User: Which surface of this glutaredoxin family protein does the antibody Fv cover?

Target: MSKLVTLYTKPGSCGQCTSTRRSLDGAKIPYQEIVVNPSDKQSIDELKLIAKKLGEPETMPYVMVLDLDTEDTDGWFGYRPDKIDALELEIAGMPGGQE

Starting Fv: VH: EVQLVESGGGLVQPGGSLRLSCAASGFTFSDHVMNWVRQAPGKGLEWVGEIDSTKYTTTTHYAESVKGRFTISRDDSKNSLYLQMNSLKTEDTAVYYCARGDQDEEDGVIYYLGLDPWGQGTTVTVSS VL: DIVMTQTPLSLSVTPGQPASISCKSSQSLDVFSDSKDLNWVLQKPGQSPQRLIYEISNRASGVPDRFSGSGSGTDFTLKISRVEAEDVGVYYCMQTLSPQTFGQGTKLEIK

Backbone model:
């Protein structure tokens, strides 16, 4: 059993998106990427509500982590190498954790 | 010295094809997003498309006006950027520039600093 | 596509006087709290374009401090505090929130 990682990015220039992709790839954490159109007001408003719920800044990317066993979701906004490192260790310590 | 040199421009009939090249030097080519920008005679700048670094999942993005007709590719072993133009139209007549997506890195975070440098351009004329 | 509209399209300035160029986007560029998705590019007569300002207000290396960029939302401005002869050319704004688009350009001339 494992985590499902979804990376929400913007289509224009996004250095934190690039840094996050690099760190996820380096940690060998597979992810699905969803590029969010900035003109899609509904999607943008939903992301902003998530940021508010998490107490996080409204910056891209948004990284969503779904625990496939518990169905709990967690996540963060922006480039968070501390979170990626913690996720890497968590995946390695779990049965079925894959790179 | 960071340098970009375009080549491959010329005269082509509507419906024809042409391939442009951009030779890069003076920087780590494989690290950077590369862009094509064009300028029709007497007109302003129009972004054509980009190709991301090959260190990640390589992606391309295109302006709607060229999507499906133009293909951007890169060969990092030759420090070269390419633009394959098919089904050319008279409105594709322009000077074509390659431009580097400049970047800096601080504490693992990449910052995009705009397009720098630009090449000198290569002229494509689509006329019957 | 995000449409960038520049005003004026042409500007004639006496040397030593200020100049101001407006750039307006068809939608807000302040979608995210760290968004700075507006650049300025200069094309001098007979030359390739060159980077001038990135991330709204940061001057590229070698750009004199008489150039300044500002703005937010849909409204952005490039100011030249004292125009010099070397400043002639066409100025373009460019958004990077979405696939890139340029304004139409503003031609600056010395009168």

Reply: It covers the target's loop from Lys10 to Cys14 and the helix that follows. Heavy-chain loops lie along that helix and reach target Tyr79, while light-chain loops meet the target around Lys10, Pro38, Ile44 and Glu58. Numbering is sequential along each chain. All structures and binding changes here are computed, and none is confirmed by measurement.

User: Is heavy-chain Val109→Gln an improvement over the starting design?

Reply: Yes, a predicted improvement. Valine in this CDR-H3 position rests against target Tyr79. Glutamine keeps that contact and also reaches target Gln16, so its extra length probably helps. This variant becomes the reference, the design on which the next step builds.

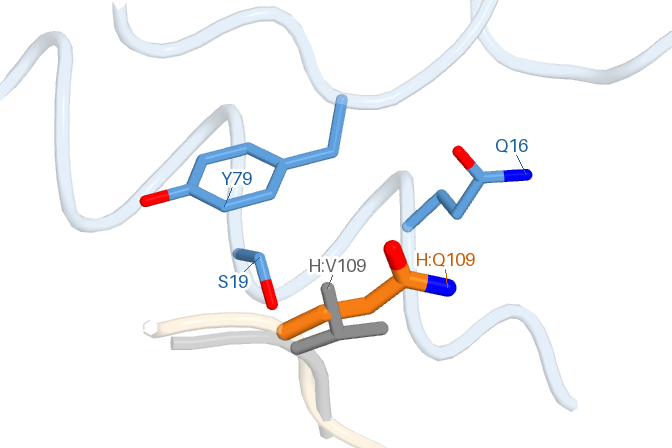
Heavy-chain Val109→Gln, with the old side chain gray, the new one orange, and target Gln16, Ser19 and Tyr79 blue. The close-ups each come from a single predicted structure, whose polar contacts are dashed; the discussion ignores those that don't recur across predictions.

User: Is binding lower or higher after heavy-chain Val33→Ile?

Reply: Neither; it is predicted to be essentially the same. Neither side chain makes a lasting contact with the target, and the gains and losses elsewhere may cancel. The reference stays.

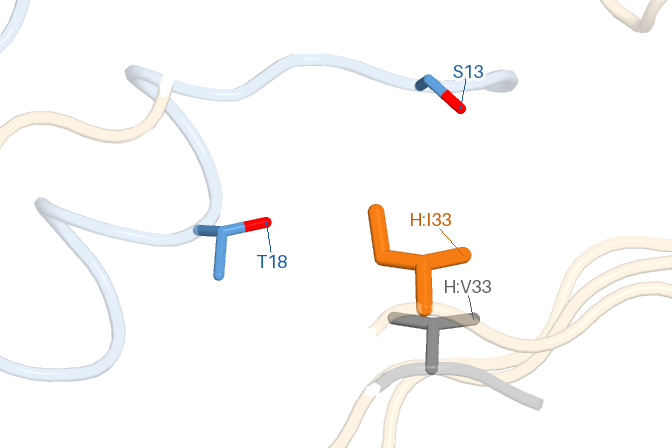
Heavy-chain Val33→Ile with target Ser13 and Thr18.

User: Does light-chain Gln100→Lys make a weaker or stronger partner?

Reply: Much weaker, the prediction suggests. The glutamine has no stable target contact, and the lysine variant cannot be placed reliably, so contacts don't explain the loss. The new charge might disturb CDR-L3 itself.

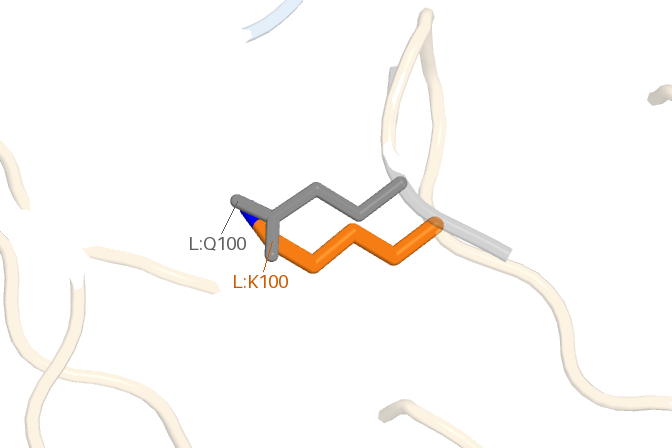
Light-chain Gln100→Lys, with no target residue near enough to show.

User: Does heavy-chain Gln109→Thr with light-chain Ser33→Glu improve on the reference?

Reply: No, it is a large predicted step backward. In the reference, the glutamine touches target Gln16 and Tyr79, and the serine hydrogen-bonds to the backbone of target Glu58. The variant has no trustworthy bound structure. Repulsion between the new glutamate and target Glu58 is plausible, but this step cannot separate the mutations.

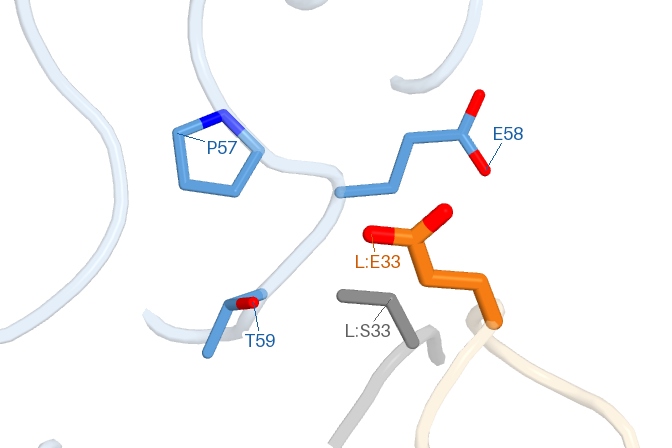
Light-chain Ser33→Glu with target Pro57, Glu58 and Thr59.

User: Is binding lower or higher with heavy-chain Val33→Ile and light-chain Ser33→Pro?

Reply: Higher, as modelled, and both mutations join the reference. The isoleucine grazes target Thr18. Proline still lies against target Glu58 but gives up serine's hydrogen bonds, while light-chain Phe32 gains contact with target Pro38. Since the isoleucine alone changes little, proline or the pairing probably matters, perhaps by stiffening CDR-L1.

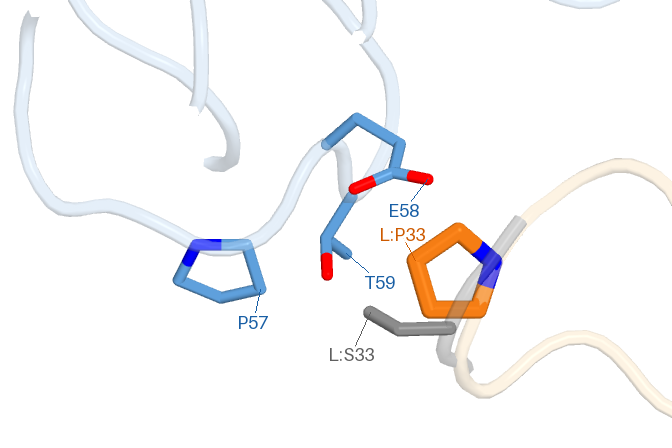
Light-chain Ser33→Pro with target Pro57, Glu58 and Thr59.

User: Take heavy-chain Tyr112→Asp with light-chain Thr96→Ser, Ser98→Asp and Pro99→Leu. Weaker or stronger?

Reply: Weaker, by prediction. Tyrosine covers target Cys14, Gly15 and Thr18 and hydrogen-bonds to that threonine. Its replacement bonds to the backbone of target Gly15 but loses Thr18, and nearby CDR-H3 residues lose contacts with target Gln16, Ser19 and Tyr79. The mutated light-chain positions keep or add contacts, so suspicion falls on heavy-chain Asp112, without proof.

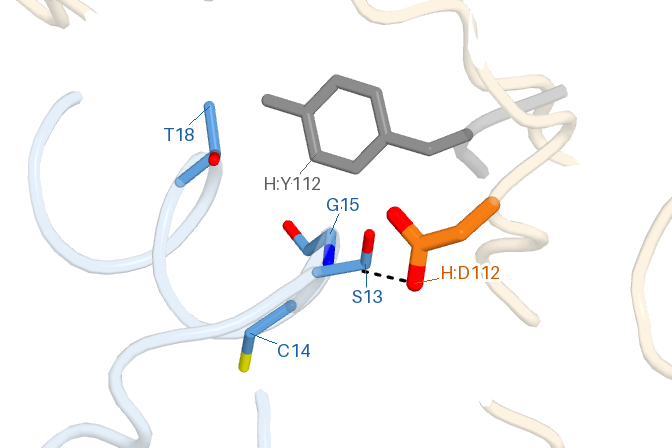
Heavy-chain Tyr112→Asp with target Ser13, Cys14, Gly15 and Thr18.

User: Are heavy-chain His32→Tyr, Gly101→Glu and Tyr112→Leu, plus light-chain Pro99→Val, an improvement?

Reply: Yes, a computed improvement, and all four carry forward. Leucine gives up target Thr18 and settles over Ser13, Cys14 and Gly15, small residues that may suit a compact nonpolar group. The new tyrosine just brushes target Arg22, the glutamate makes no persistent contact, and valine meets target Pro11 more lightly than proline does. No single mutation can take the credit.

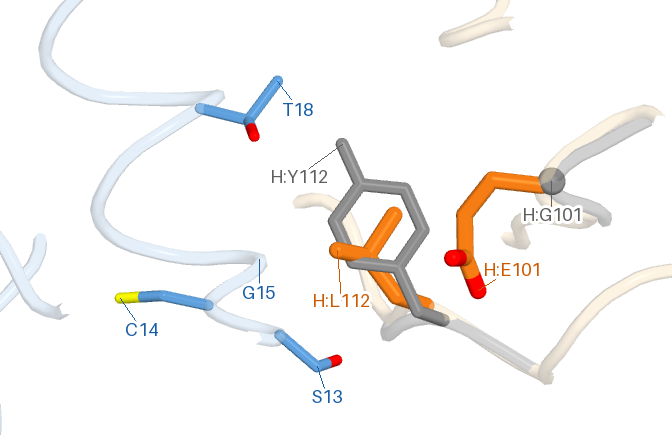
Heavy-chain Tyr112→Leu and Gly101→Glu with target Ser13, Cys14, Gly15 and Thr18.

User: Is binding lower or higher after heavy-chain Ile33→Gly, Asp52→Leu and Gly108→Trp, with light-chain Asp34→Ser?

Reply: Far lower in the prediction, with no dependable placement on the target. In the reference, heavy-chain Asp52 forms a salt bridge with target Arg22, and the backbone of heavy-chain Gly108 bonds to target Ser19. The other two positions make only glancing contact. Leucine cannot keep the bridge, and tryptophan may crowd the helix; either could contribute.

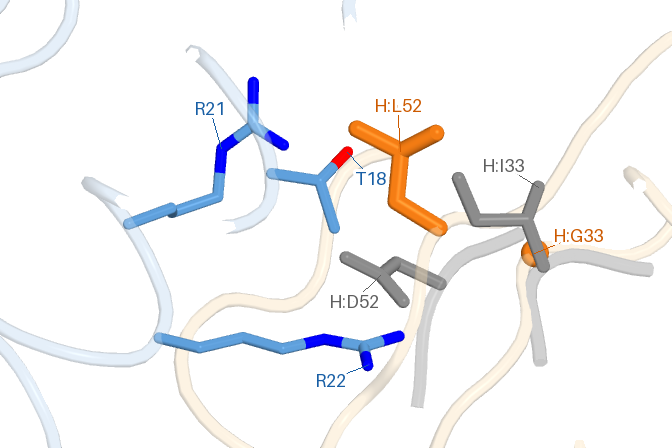
Heavy-chain Asp52→Leu and Ile33→Gly, laid onto the reference pose, with target Thr18, Arg21 and Arg22.

User: Do heavy-chain Asp52→Gln and light-chain Ser98→Trp make a weaker or stronger partner?

Reply: Much weaker, it appears from the model. Glutamine loses the salt bridge to target Arg22, and its CDR-H2 neighbors lose their hold on target Arg22 and Asp25. Tryptophan spreads from target Pro38 onto Pro11, Val35 and Asn37, and heavy-chain Glu105 picks up the arginine, apparently without compensating. Both variants lacking the aspartate fare badly, though neither isolates it.

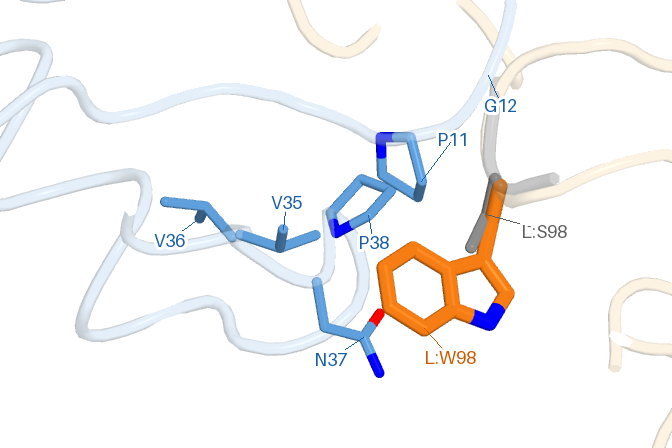
Light-chain Ser98→Trp with target Pro11, Val35, Asn37 and Pro38.

User: Do heavy-chain Tyr56→His and Ile110→Thr, with light-chain Pro33→Leu and Ser98→Gln, improve on the reference?

Reply: No, they are a predicted setback. Histidine keeps target Asp25 but loses tyrosine's contact with Arg22. Threonine stays on target Gly15 and Thr18, with less nonpolar surface than isoleucine. The threonine, leucine and glutamine add hydrogen bonds to target Ser19, Glu58 and Ser39 respectively. These may not repay the lost packing and the broken salt bridge between light-chain Asp37 and target Lys10.

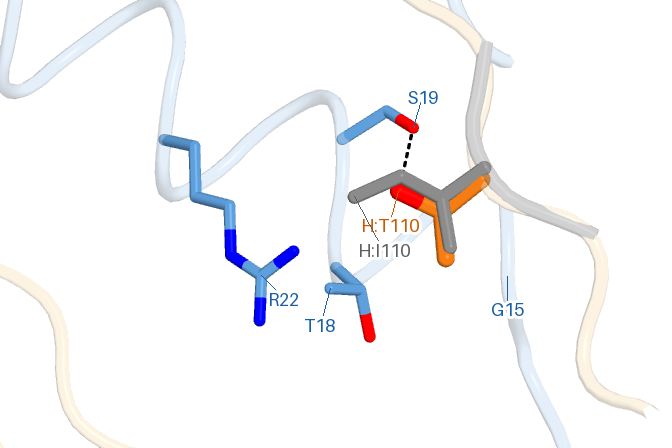
Heavy-chain Ile110→Thr with target Gly15, Thr18, Ser19 and Arg22.

User: Does light-chain Phe32→Tyr lower or raise binding?

Reply: Neither; computed binding is about the same. Both rings nestle against target Lys10, Ile44 and Met60, although tyrosine loses target Pro38. The hydroxyl finds no evident partner, and the reference keeps phenylalanine.

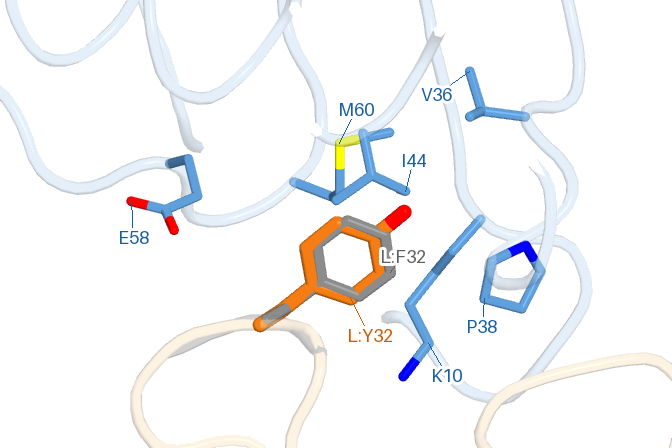
Light-chain Phe32→Tyr with target Lys10, Pro38, Ile44 and Met60.

User: What about the heavy-chain reversions Ile33→Val and Gln109→Val: weaker or stronger?

Reply: Weaker, as predicted. Heavy-chain position 33 hardly reaches the target either way. Heavy-chain Val109 keeps target Tyr79 but loses Gln16, and the neighboring isoleucine slips off target Gly15. That fits the first step, although two mutations are involved here.

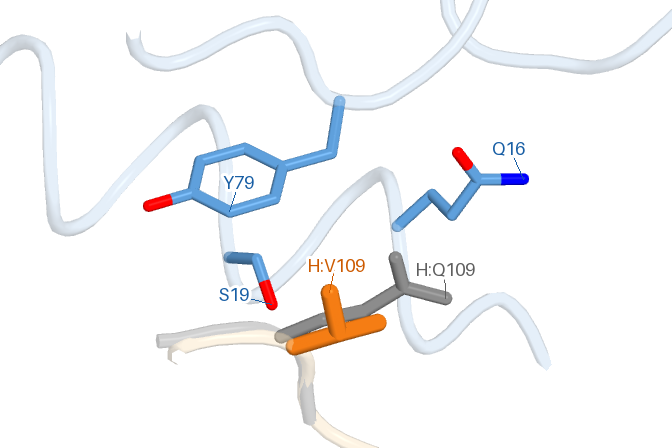
Heavy-chain Gln109→Val with target Gln16, Ser19 and Tyr79.

User: Is heavy-chain Gln109→Thr alone an improvement?

Reply: No, it is predicted to be on par, so glutamine stays. Threonine only skims target Gln16, Ser19 and Tyr79, so glutamine's closer packing seems dispensable, and polarity may matter more than length. This also points toward light-chain Ser33→Glu as the trouble in the earlier pairing, though the background differs.

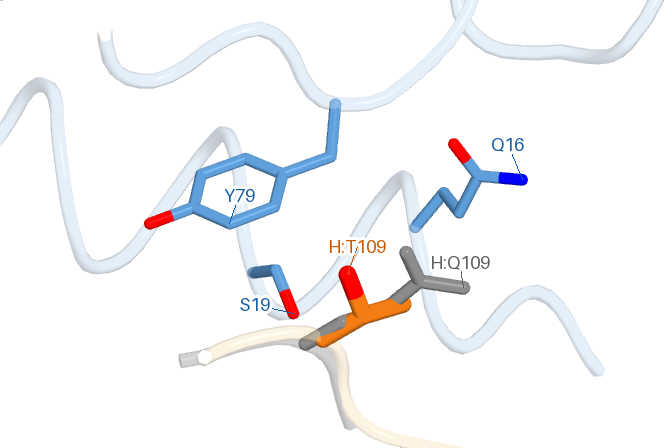
Heavy-chain Gln109→Thr with target Gln16, Ser19 and Tyr79.

User: Is binding lower or higher after light-chain Pro33→Ser and Ser98→Asp?

Reply: Essentially unchanged in the model, and the reference stands. Serine trades proline's contact with target Thr59 for hydrogen bonds to the backbone of target Glu58. Aspartate leans on target Pro38, just like the residue it replaces. Any advantage of proline therefore seems to depend on the rest of the sequence.

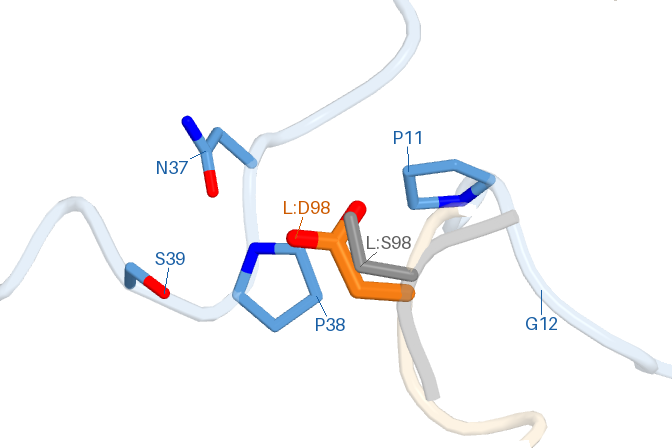
Light-chain Ser98→Asp with target Pro11, Gly12, Pro38 and Ser39.

User: Is the heavy-chain Leu112→Arg variant a weaker or stronger partner?

Reply: It is expected to be weaker. Arginine retains target Ser13 and Gly15 but loses leucine's contact with Cys14. Together with the earlier aspartate variant, this suggests that the patch suits an uncharged side chain.

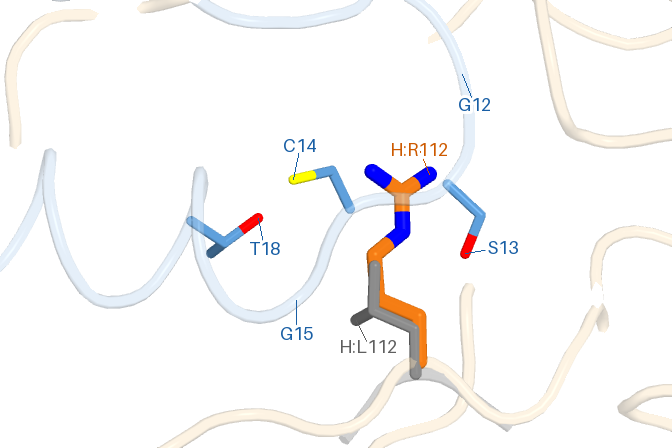
Heavy-chain Leu112→Arg with target Ser13, Cys14 and Gly15.

User: Do heavy-chain Asp104→Tyr and Gln109→Thr, with light-chain Pro33→Gln and Val99→Tyr, improve on the reference?

Reply: No, predicted binding is level with it. Heavy-chain position 104 makes no regular contact either way, and threonine loosens the contact with target Gln16 and Tyr79. Light-chain Gln33 leaves target Thr59 for Pro57 and bonds to the Glu58 backbone, while light-chain Tyr99 sits more firmly on target Pro11. These shifts may offset each other, and none is kept.

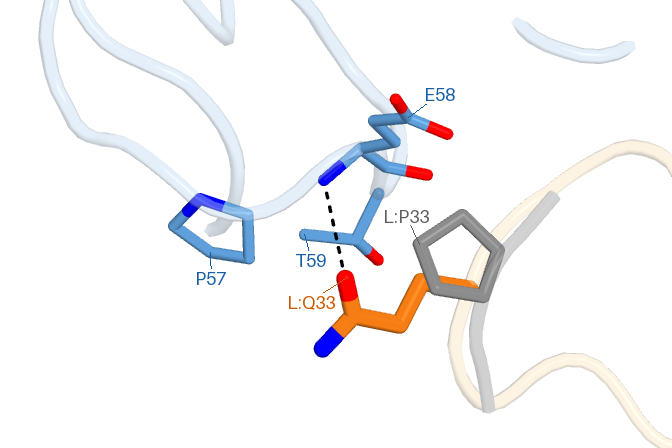
Light-chain Pro33→Gln with target Pro57, Glu58 and Thr59.

User: Which design is best overall?

Reply: The reference from the seventh step, predicted to bind far better than the start. It carries heavy-chain His32→Tyr, Val33→Ile, Gly101→Glu, Val109→Gln and Tyr112→Leu, with light-chain Ser33→Pro and Pro99→Val.

Final Fv: VH: EVQLVESGGGLVQPGGSLRLSCAASGFTFSDYIMNWVRQAPGKGLEWVGEIDSTKYTTTTHYAESVKGRFTISRDDSKNSLYLQMNSLKTEDTAVYYCAREDQDEEDGQIYLLGLDPWGQGTTVTVSS VL: DIVMTQTPLSLSVTPGQPASISCKSSQSLDVFPDSKDLNWVLQKPGQSPQRLIYEISNRASGVPDRFSGSGSGTDFTLKISRVEAEDVGVYYCMQTLSVQTFGQGTKLEIK

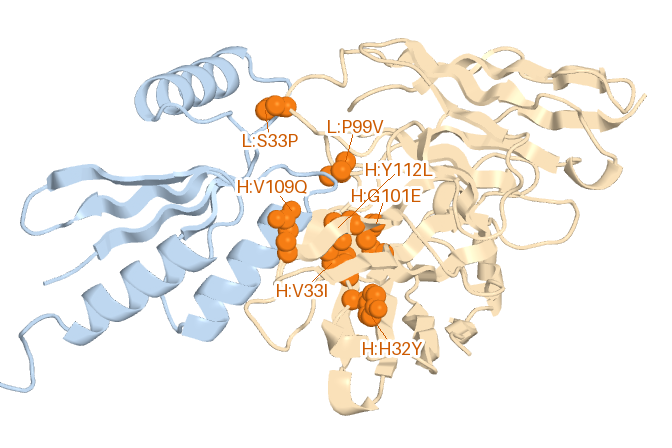
The final complex, with the target pale blue, the binder pale orange and side chains that differ from the start as orange spheres.

User: What does this target want from a binder?

Reply: Along the helix, the predictions favor nonpolar heavy-chain Leu112 and Ile110 over target Ser13 to Ser19, and neutral, polar glutamine or threonine at heavy-chain 109. They also favor keeping heavy-chain Gly108 small, with acidic heavy-chain Asp52 and aromatic Tyr56 against target Arg22. The evidence for heavy-chain 52, 56, 108 and 110 comes only from combined mutations.

On the light-chain side, they favor an aromatic ring at 32 against target Lys10, Ile44 and Met60. The best model also pairs light-chain Asp37 with target Lys10 and bonds the CDR-L3 backbone to target Gly12 and Ser13. Light-chain 33 accepts proline, serine or glutamine.

The predictions argue against charge at heavy-chain 112, lysine at light-chain 100, and probably glutamate facing target Glu58. Added hydrogen bonds do not reliably make up for lost packing or salt bridges.